The target is ribosome hibernation promoting factor from Thermodesulfobacteriota.

Target sequence: MMDFNFTFKGLDTSEAIKQYAEKKISKFEKYFEGPVNVQIVFRREKFREIVEIILKGDGEVLVAKEETSDIYEAIDLAYETLEKQVKKLKEKRKEFRKGKTVEISEEASSPNYEIKKIEVNHLSTTEAIKWLQKNHKESFLIFYNTDYDKLCVAYIKDDKPVVLVPEFA

Starting minibinder: SKDEESLRRLERQLSRAAQLLRDNLRAMAEEPDEVDPESFMQLAMLLQQFKQVLRQDIAEVRARMAQ

Structure prediction before any mutation:
Amino acid sequence: MMDFNFTFKGLDTSEAIKQYAEKKISKFEKYFEGPVNVQIVFRREKFREIVEIILKGDGEVLVAKEETSDIYEAIDLAYETLEKQVKKLKEKRKEFRKGKTVEISEEASSPNYEIKKIEVNHLSTTEAIKWLQKNHKESFLIFYNTDYDKLCVAYIKDDKPVVLVPEFA
Amino acid sequence: SKDEESLRRLERQLSRAAQLLRDNLRAMAEEPDEVDPESFMQLAMLLQQFKQVLRQDIAEVRARMAQ
């Protein structure tokens, strides 16, 4: 079963838009064995129509963000983006079942776990890189980057630090 | 080799990023009053972008190793 949550920002709630998105995204239900939670945010900024969709089900998360001049077109593109992810997920599960692995503890603990709130360190780009290089080269760091005023991730590629600065125009 | 070690590290980072994304989205589903939806969506989008970058990095290393 799919449970839809809609949020409208910068535009009025529209039953037509909700029904269109729900009908399109409901087609993914057949790829999931358990319940699916769907979160959809519709945003209008000047001449841009933006849709952000998160599907979570069967221990997986699929995300799409599309931006066009037409909200229905944005939904269609988000559907295509999610469709590619869902098909890749189905291929991965087929290989896993053939492999007969016995590591399922992560799935067994999902219904009864509690998520702690995690404080995000406020760091400059340089401070984040210094932290990684000191003793954390096998890790990555999610931090609030004071140089860009946004969440960033820092990690190591080929012994070099890399900082990803997201662009969400 | 260096490429083999780099690949192993990238794959481990991808697995950790995927797990973190799943954990954050479970929190939003199970404790919706405890999270700001916009901040949570931003984090989810960041982690998804990071996963895609890691997949690209892995592909680049594998291509080097095939030559």

Every structure and binding outcome described here is computed by a predictive model rather than measured.

How does a mutant with p.Leu54Ala, p.Asp57Ala and p.Glu60Lys, all in the binder's second helix, compare with the start?

Prediction: It scores far below the start, which remains the running best. In the original, Leu54 rests on target Tyr155, Asp57 hydrogen-bonds to that tyrosine, and both Asp57 and Glu60 form salt bridges with target Lys157. The mutant cannot be placed reliably. Alanines probably cannot replace those contacts, and lysine may repel Lys157, but the effects are not separated.

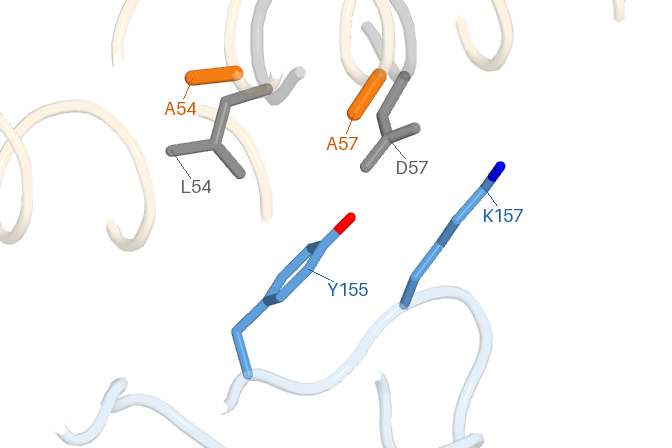
Edits p.Asp57Ala and p.Leu54Ala, laid onto the earlier pose by target Tyr155 and Lys157, with old side chains gray, new ones orange and target residues blue. Dashes in these pictures mark polar contacts in a single prediction; the text follows the consensus of the predictions, so the two can differ.

What does p.Glu31Thr do in the loop between the binder's helices?

Prediction: The mutant scores level with the running best and is not kept. Glu31 only grazes target Glu114 and Ile115, and threonine makes no lasting contact. Although the binder repositions, this side chain seems to contribute little.

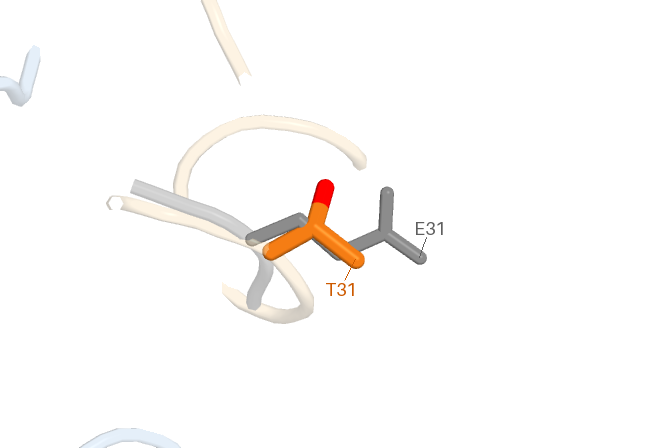
Edit p.Glu31Thr, with the old binder laid onto the new pose and no target residue near enough to draw.

How does p.Ala17Val fare in the first helix?

Prediction: It scores below the running best and is dropped. Both side chains lie against target Phe140, so the contacts do not explain the loss. Branched valine may fit less comfortably, and it favors a helix less than alanine does.

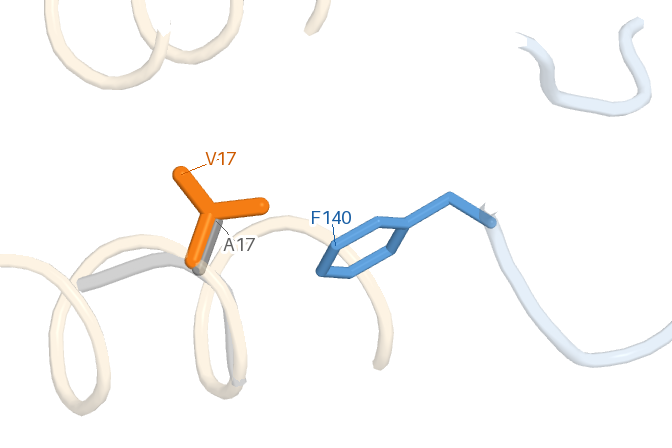
Edit p.Ala17Val beside target Phe140, with the old binder laid onto the new pose.

What follows from p.Leu20Met in the first helix together with p.Ser39Tyr in the second?

Prediction: This mutant scores above the running best and replaces it. Methionine keeps leucine's contact with target Phe140. Ser39 has no steady partner, whereas tyrosine reaches target Val120 and Leu151, and the backbone of binder Met28 gains a hydrogen bond to target Gln39. Covering nonpolar surface with a ring is a plausible benefit, though neither edit is tested alone.

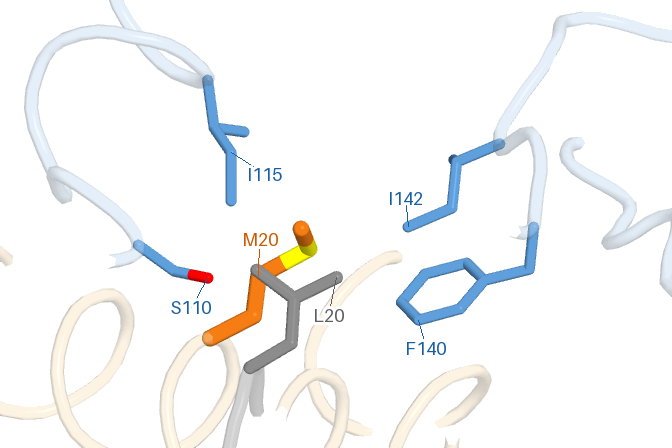
Edit p.Leu20Met among target Ser110, Ile115, Phe140 and Ile142.

How does the binder respond to p.Ala29Ile in the first helix with p.Gln49Thr and p.Phe50Thr in the second?

Prediction: The mutant scores far below the running best and is discarded. Before the edits, Ala29 touches target Asn37, Gln49 skims target Pro166 and Glu167, and Phe50 nestles among target Phe140, Val153, Tyr155 and Leu164. No dependable pose emerges afterward. Small, polar threonine probably leaves that hydrophobic patch underfilled, though any of the edits may contribute.

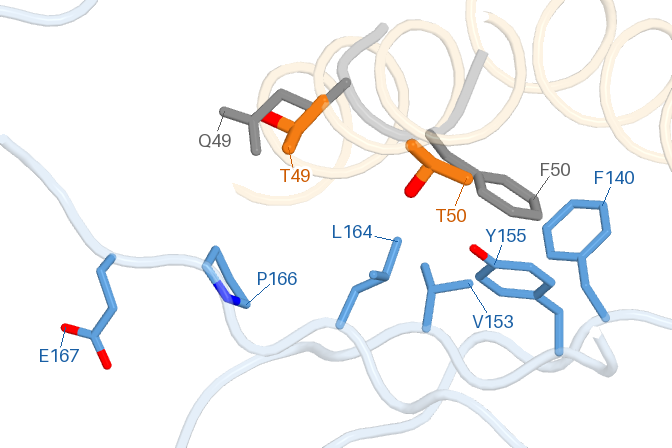
Edits p.Phe50Thr and p.Gln49Thr near target Phe140, Val153, Tyr155, Leu164, Pro166 and Glu167.

What does p.Val35Trp do in the connecting loop?

Prediction: It scores about even with the running best, which stays. Valine has no regular partner, while tryptophan leans on target Lys116. The hydrogen bond from binder Met28 to target Gln39 disappears, and the added bulk brings no net benefit.

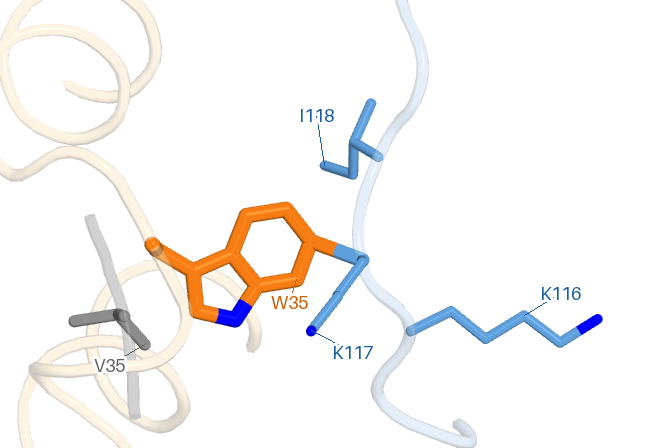
Edit p.Val35Trp near target Lys116, Lys117 and Ile118.

What happens with p.Arg12Lys and p.Ala17Val in the first helix plus p.Gln42Gly in the second?

Prediction: The combination scores far below the running best and is set aside. Arg12 normally forms a salt bridge with target Glu138, Ala17 meets target Phe140, and Gln42 brushes target Leu151. The mutant's placement is uncertain. Valine is already unfavorable alone, and glycine may loosen the helix further; lysine keeps the charge, but its effect is unknown.

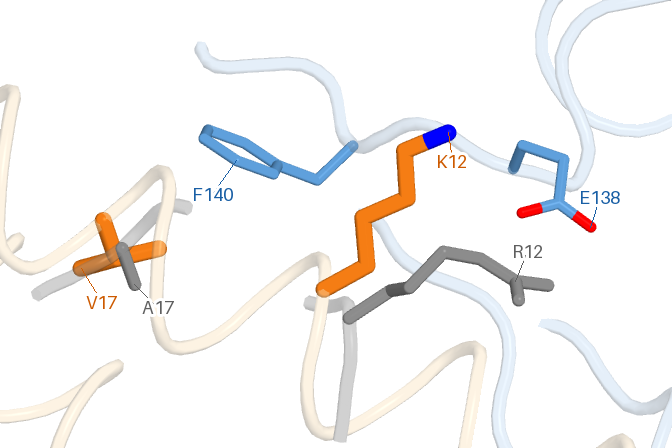
Edits p.Ala17Val and p.Arg12Lys by target Glu138 and Phe140.

How does p.Gln13Asn, in the first helix, compare?

Prediction: It scores above the running best and is carried forward. Glutamine hydrogen-bonds to the backbone of target Ser139 and touches target Phe140 and Tyr155; asparagine keeps only Phe140. Binder Met28 also loses its bond to target Gln39. However, binder Leu10 now meets target Tyr155 and binder Met20 reaches target Ile142, suggesting that the shorter side chain lets its hydrophobic neighbors settle closer.

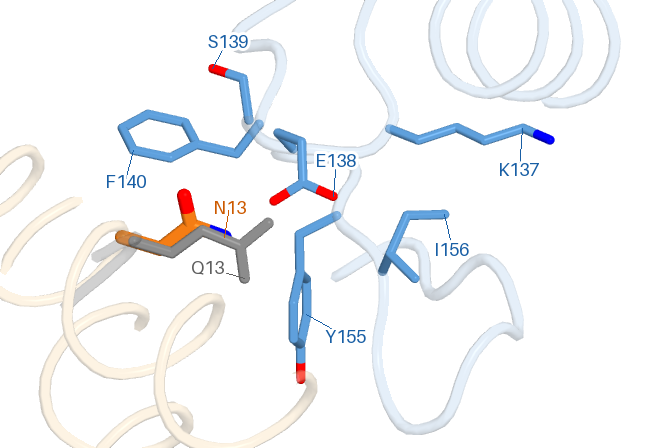
Edit p.Gln13Asn beside target Glu138, Ser139, Phe140 and Tyr155.

What comes of p.Val35Pro in the connecting loop?

Prediction: The mutant scores on a par with the running best and is not adopted. Neither residue holds on to the target. The binder moves and its Arg26 leaves target Tyr113, yet position 35 appears to tolerate rigid proline as it does bulky tryptophan.

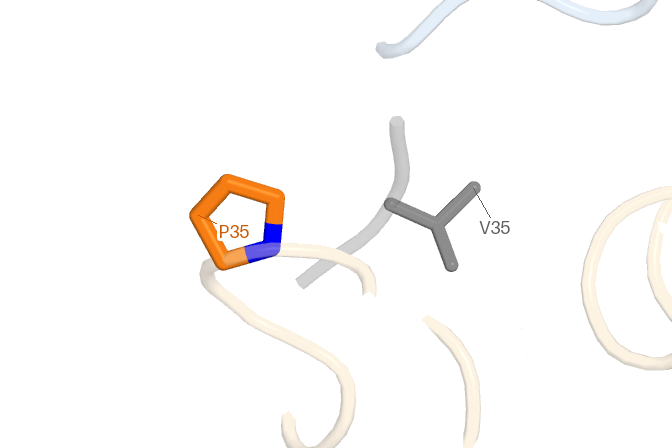
Edit p.Val35Pro, with the old binder laid onto the new pose and no target residue within drawing range.

How do p.Gln49Arg, p.Phe50Tyr and p.Arg62Lys fare together in the second helix?

Prediction: They score far below the running best and are dropped. Gln49 touches target Pro166 and hydrogen-bonds to the backbone of target Glu167, whereas arginine only skims Leu164 and Glu167. Tyr50 keeps phenylalanine's partners, and Lys62 loses a faint contact with target Val102. The binder shifts, separating its Leu10 from target Tyr155 and its Ala17 from target Phe140. The lost hydrogen bond or a hydroxyl in a nonpolar site could be responsible.

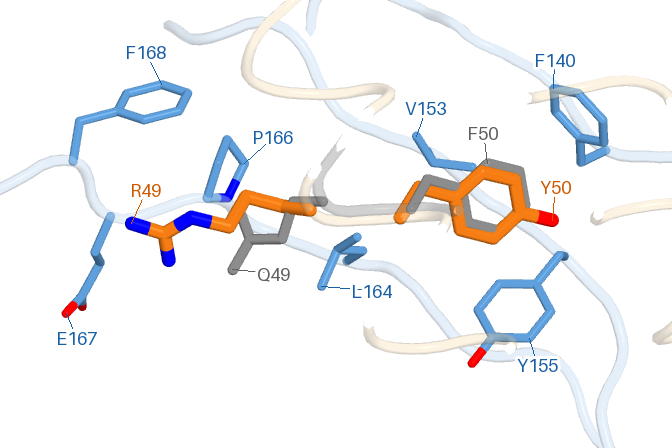
Edits p.Phe50Tyr and p.Gln49Arg near target Phe140, Val153, Tyr155, Leu164, Pro166 and Glu167.

What is the effect of p.Glu38Asp, early in the second helix?

Prediction: This mutant scores much the same as the running best, which is retained. Glu38 lightly touches target Lys9 and Arg43. Aspartate forms a salt bridge with Arg43 but also approaches negatively charged target Glu52, so attraction and repulsion may cancel. Binder Arg26 also loses target Tyr113.

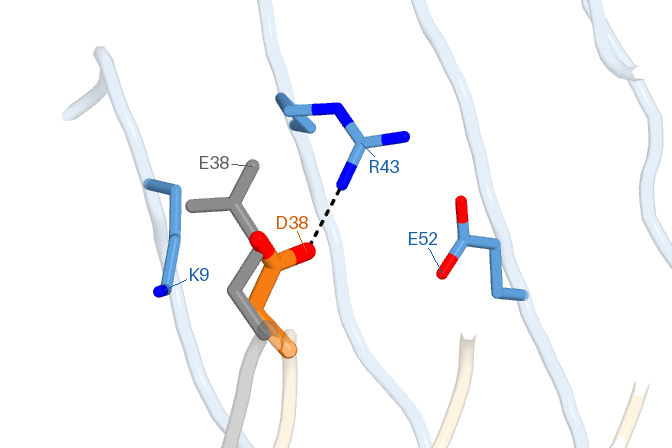
Edit p.Glu38Asp among target Lys9, Arg43 and Glu52.

Where does a mutant with p.Asn13Lys in the first helix and p.Gln48Met in the second stand?

Prediction: It scores far below the running best and is not kept. Lys13 retains target Phe140 and adds Glu138, Tyr155 and a hydrogen bond to the Lys137 backbone. Met48 cannot reproduce glutamine's hydrogen bond to the backbone of target Val61. In the altered pose, binder Arg9 loses target Lys137 and Ile156, and binder Leu10 loses Tyr155. Long lysine may displace its neighbors, though the loss at position 48 could matter as much.

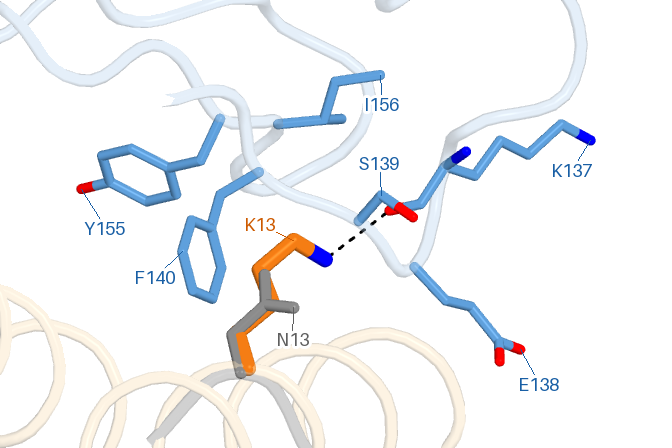
Edit p.Asn13Lys near target Lys137, Glu138, Phe140 and Tyr155, with the old binder laid onto the new pose.

What results from p.Lys2Ser at the amino terminus, p.Ser6Asn in the first helix and p.Gln42Ser in the second?

Prediction: The mutant scores above the running best and takes its place. The edited positions change little: residue 2 stays unengaged, residue 6 still hydrogen-bonds to target Asp158, and residue 42 still grazes target Leu151. Elsewhere, binder Ser1 gains hydrogen bonding to target Asp159, and binder Glu38 settles against target Arg43. A better anchored terminus may explain the gain, but no single edit can be credited.

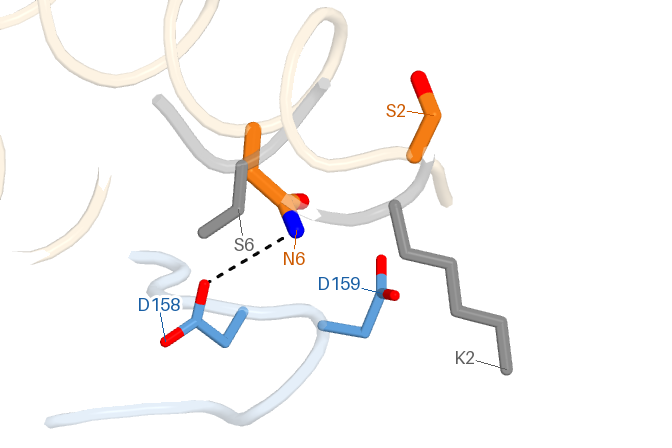
Edits p.Ser6Asn and p.Lys2Ser near target Asp158 and Asp159.

How does p.Met20Phe in the first helix fare alongside p.Pro37Asn and p.Phe50Ile in the second?

Prediction: The mutant scores far below the running best and is discarded. Met20 ordinarily lies against target Phe140 and Ile142, Pro37 against target Thr7 and Lys9, and Phe50 in its hydrophobic patch. With all three replaced, no trustworthy arrangement is found. Positions 20 and 50 stay nonpolar, so shape may matter there, but losing proline could also be the cause.

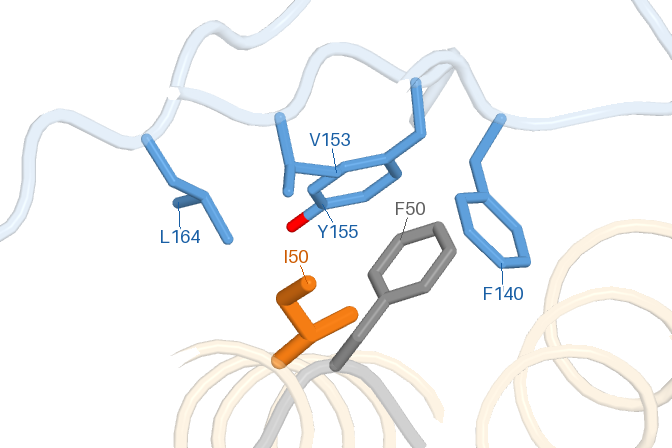
Edit p.Phe50Ile among target Phe140, Val153, Tyr155 and Leu164.

What do p.Ala29Ser in the first helix and p.Lys51Arg in the second do?

Prediction: Together they score roughly level with the running best and are not carried forward. Ser29, like alanine, is at the fringe of the interface near target Gln39, and arginine preserves lysine's salt bridge with target Glu106. Binder Leu14 and Arg55 gain contacts with target Glu106 and Ile104, respectively, while binder Arg16 loses its hydrogen bond to the target Glu138 backbone. Either positive side chain appears to serve at position 51.

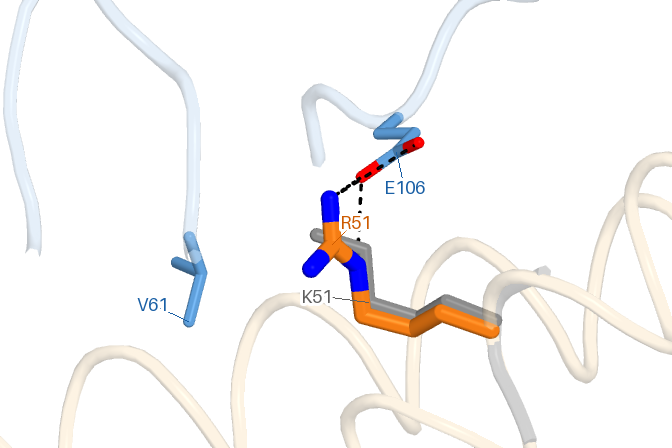
Edit p.Lys51Arg near target Val61 and Glu106.

How does p.Lys51His compare at that second-helix position?

Prediction: It scores below the running best, so lysine stays. Histidine, shorter and mostly uncharged, loses the salt bridge with target Glu106. Binder Ser1, Arg16 and Glu38 also lose interactions, although Asn6 sits closer to target Asp158. Since arginine is tolerated, the site seems to need both reach and positive charge.

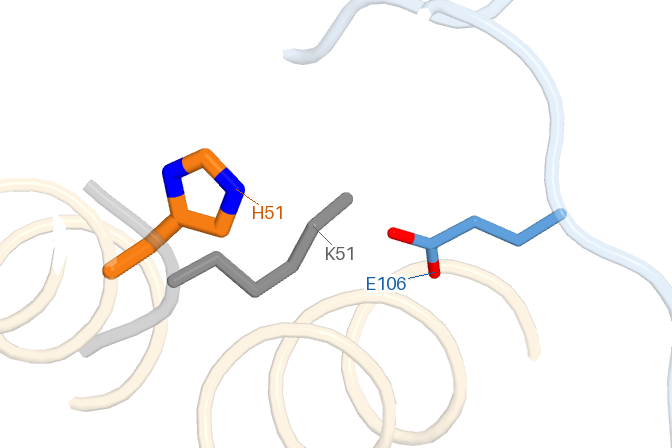
Edit p.Lys51His beside target Glu106.

What does p.Leu10Lys do in the first helix?

Prediction: The mutant scores below the running best and is dropped. Lysine trades leucine's contact with target Tyr155 for a salt bridge with target Asp158. Binder Leu43 gains target Ile118, but binder Ser1 and Arg16 lose their hydrogen bonds to target Asp159 and Glu138. The new charge pair apparently does not repay these losses.

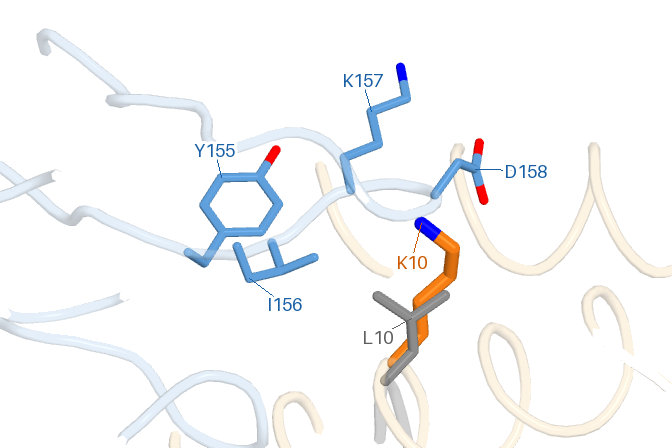
Edit p.Leu10Lys near target Tyr155, Ile156, Lys157 and Asp158.

The best design overall carries p.Lys2Ser, p.Ser6Asn, p.Gln13Asn, p.Leu20Met, p.Ser39Tyr and p.Gln42Ser. It scores far above the start, with a confidently predicted interface.

Final sequence: SSDEENLRRLERNLSRAAQMLRDNLRAMAEEPDEVDPEYFMSLAMLLQQFKQVLRQDIAEVRARMAQ

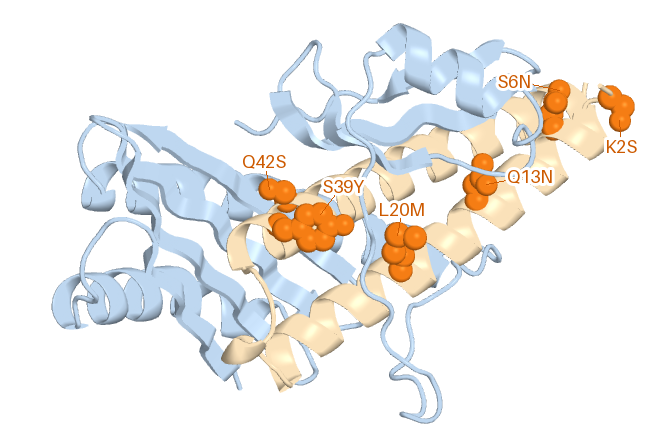
The final complex, with the target pale blue, the binder pale orange and side chains that differ from the start as orange spheres.

The predictions favor a binder that covers the target's hydrophobic strand surface around Phe140 and Tyr155. That means leucine at binder position 10, small alanine at 17 and compact asparagine at 13. Phe50, Leu54, Met20 and Tyr39 also suit this face, though the evidence for them comes from combined edits. Binder Leu25, Met41 and Met45, never varied, cover another patch around target Ile54, Val61 and Val63.

Around this core, the predictions favor complementary polar groups: lysine or arginine at binder position 51 for target Glu106, acids at 57 and 60 for target Lys157, and hydrogen bonding from Ser1, Asn6 and Gln48. Loop positions 31 and 35 tolerate the substitutions tried. Changes to avoid are valine at 17, lysine at 10, histidine at 51 and, less certainly, a long side chain at 13 or the replacements tried for Phe50.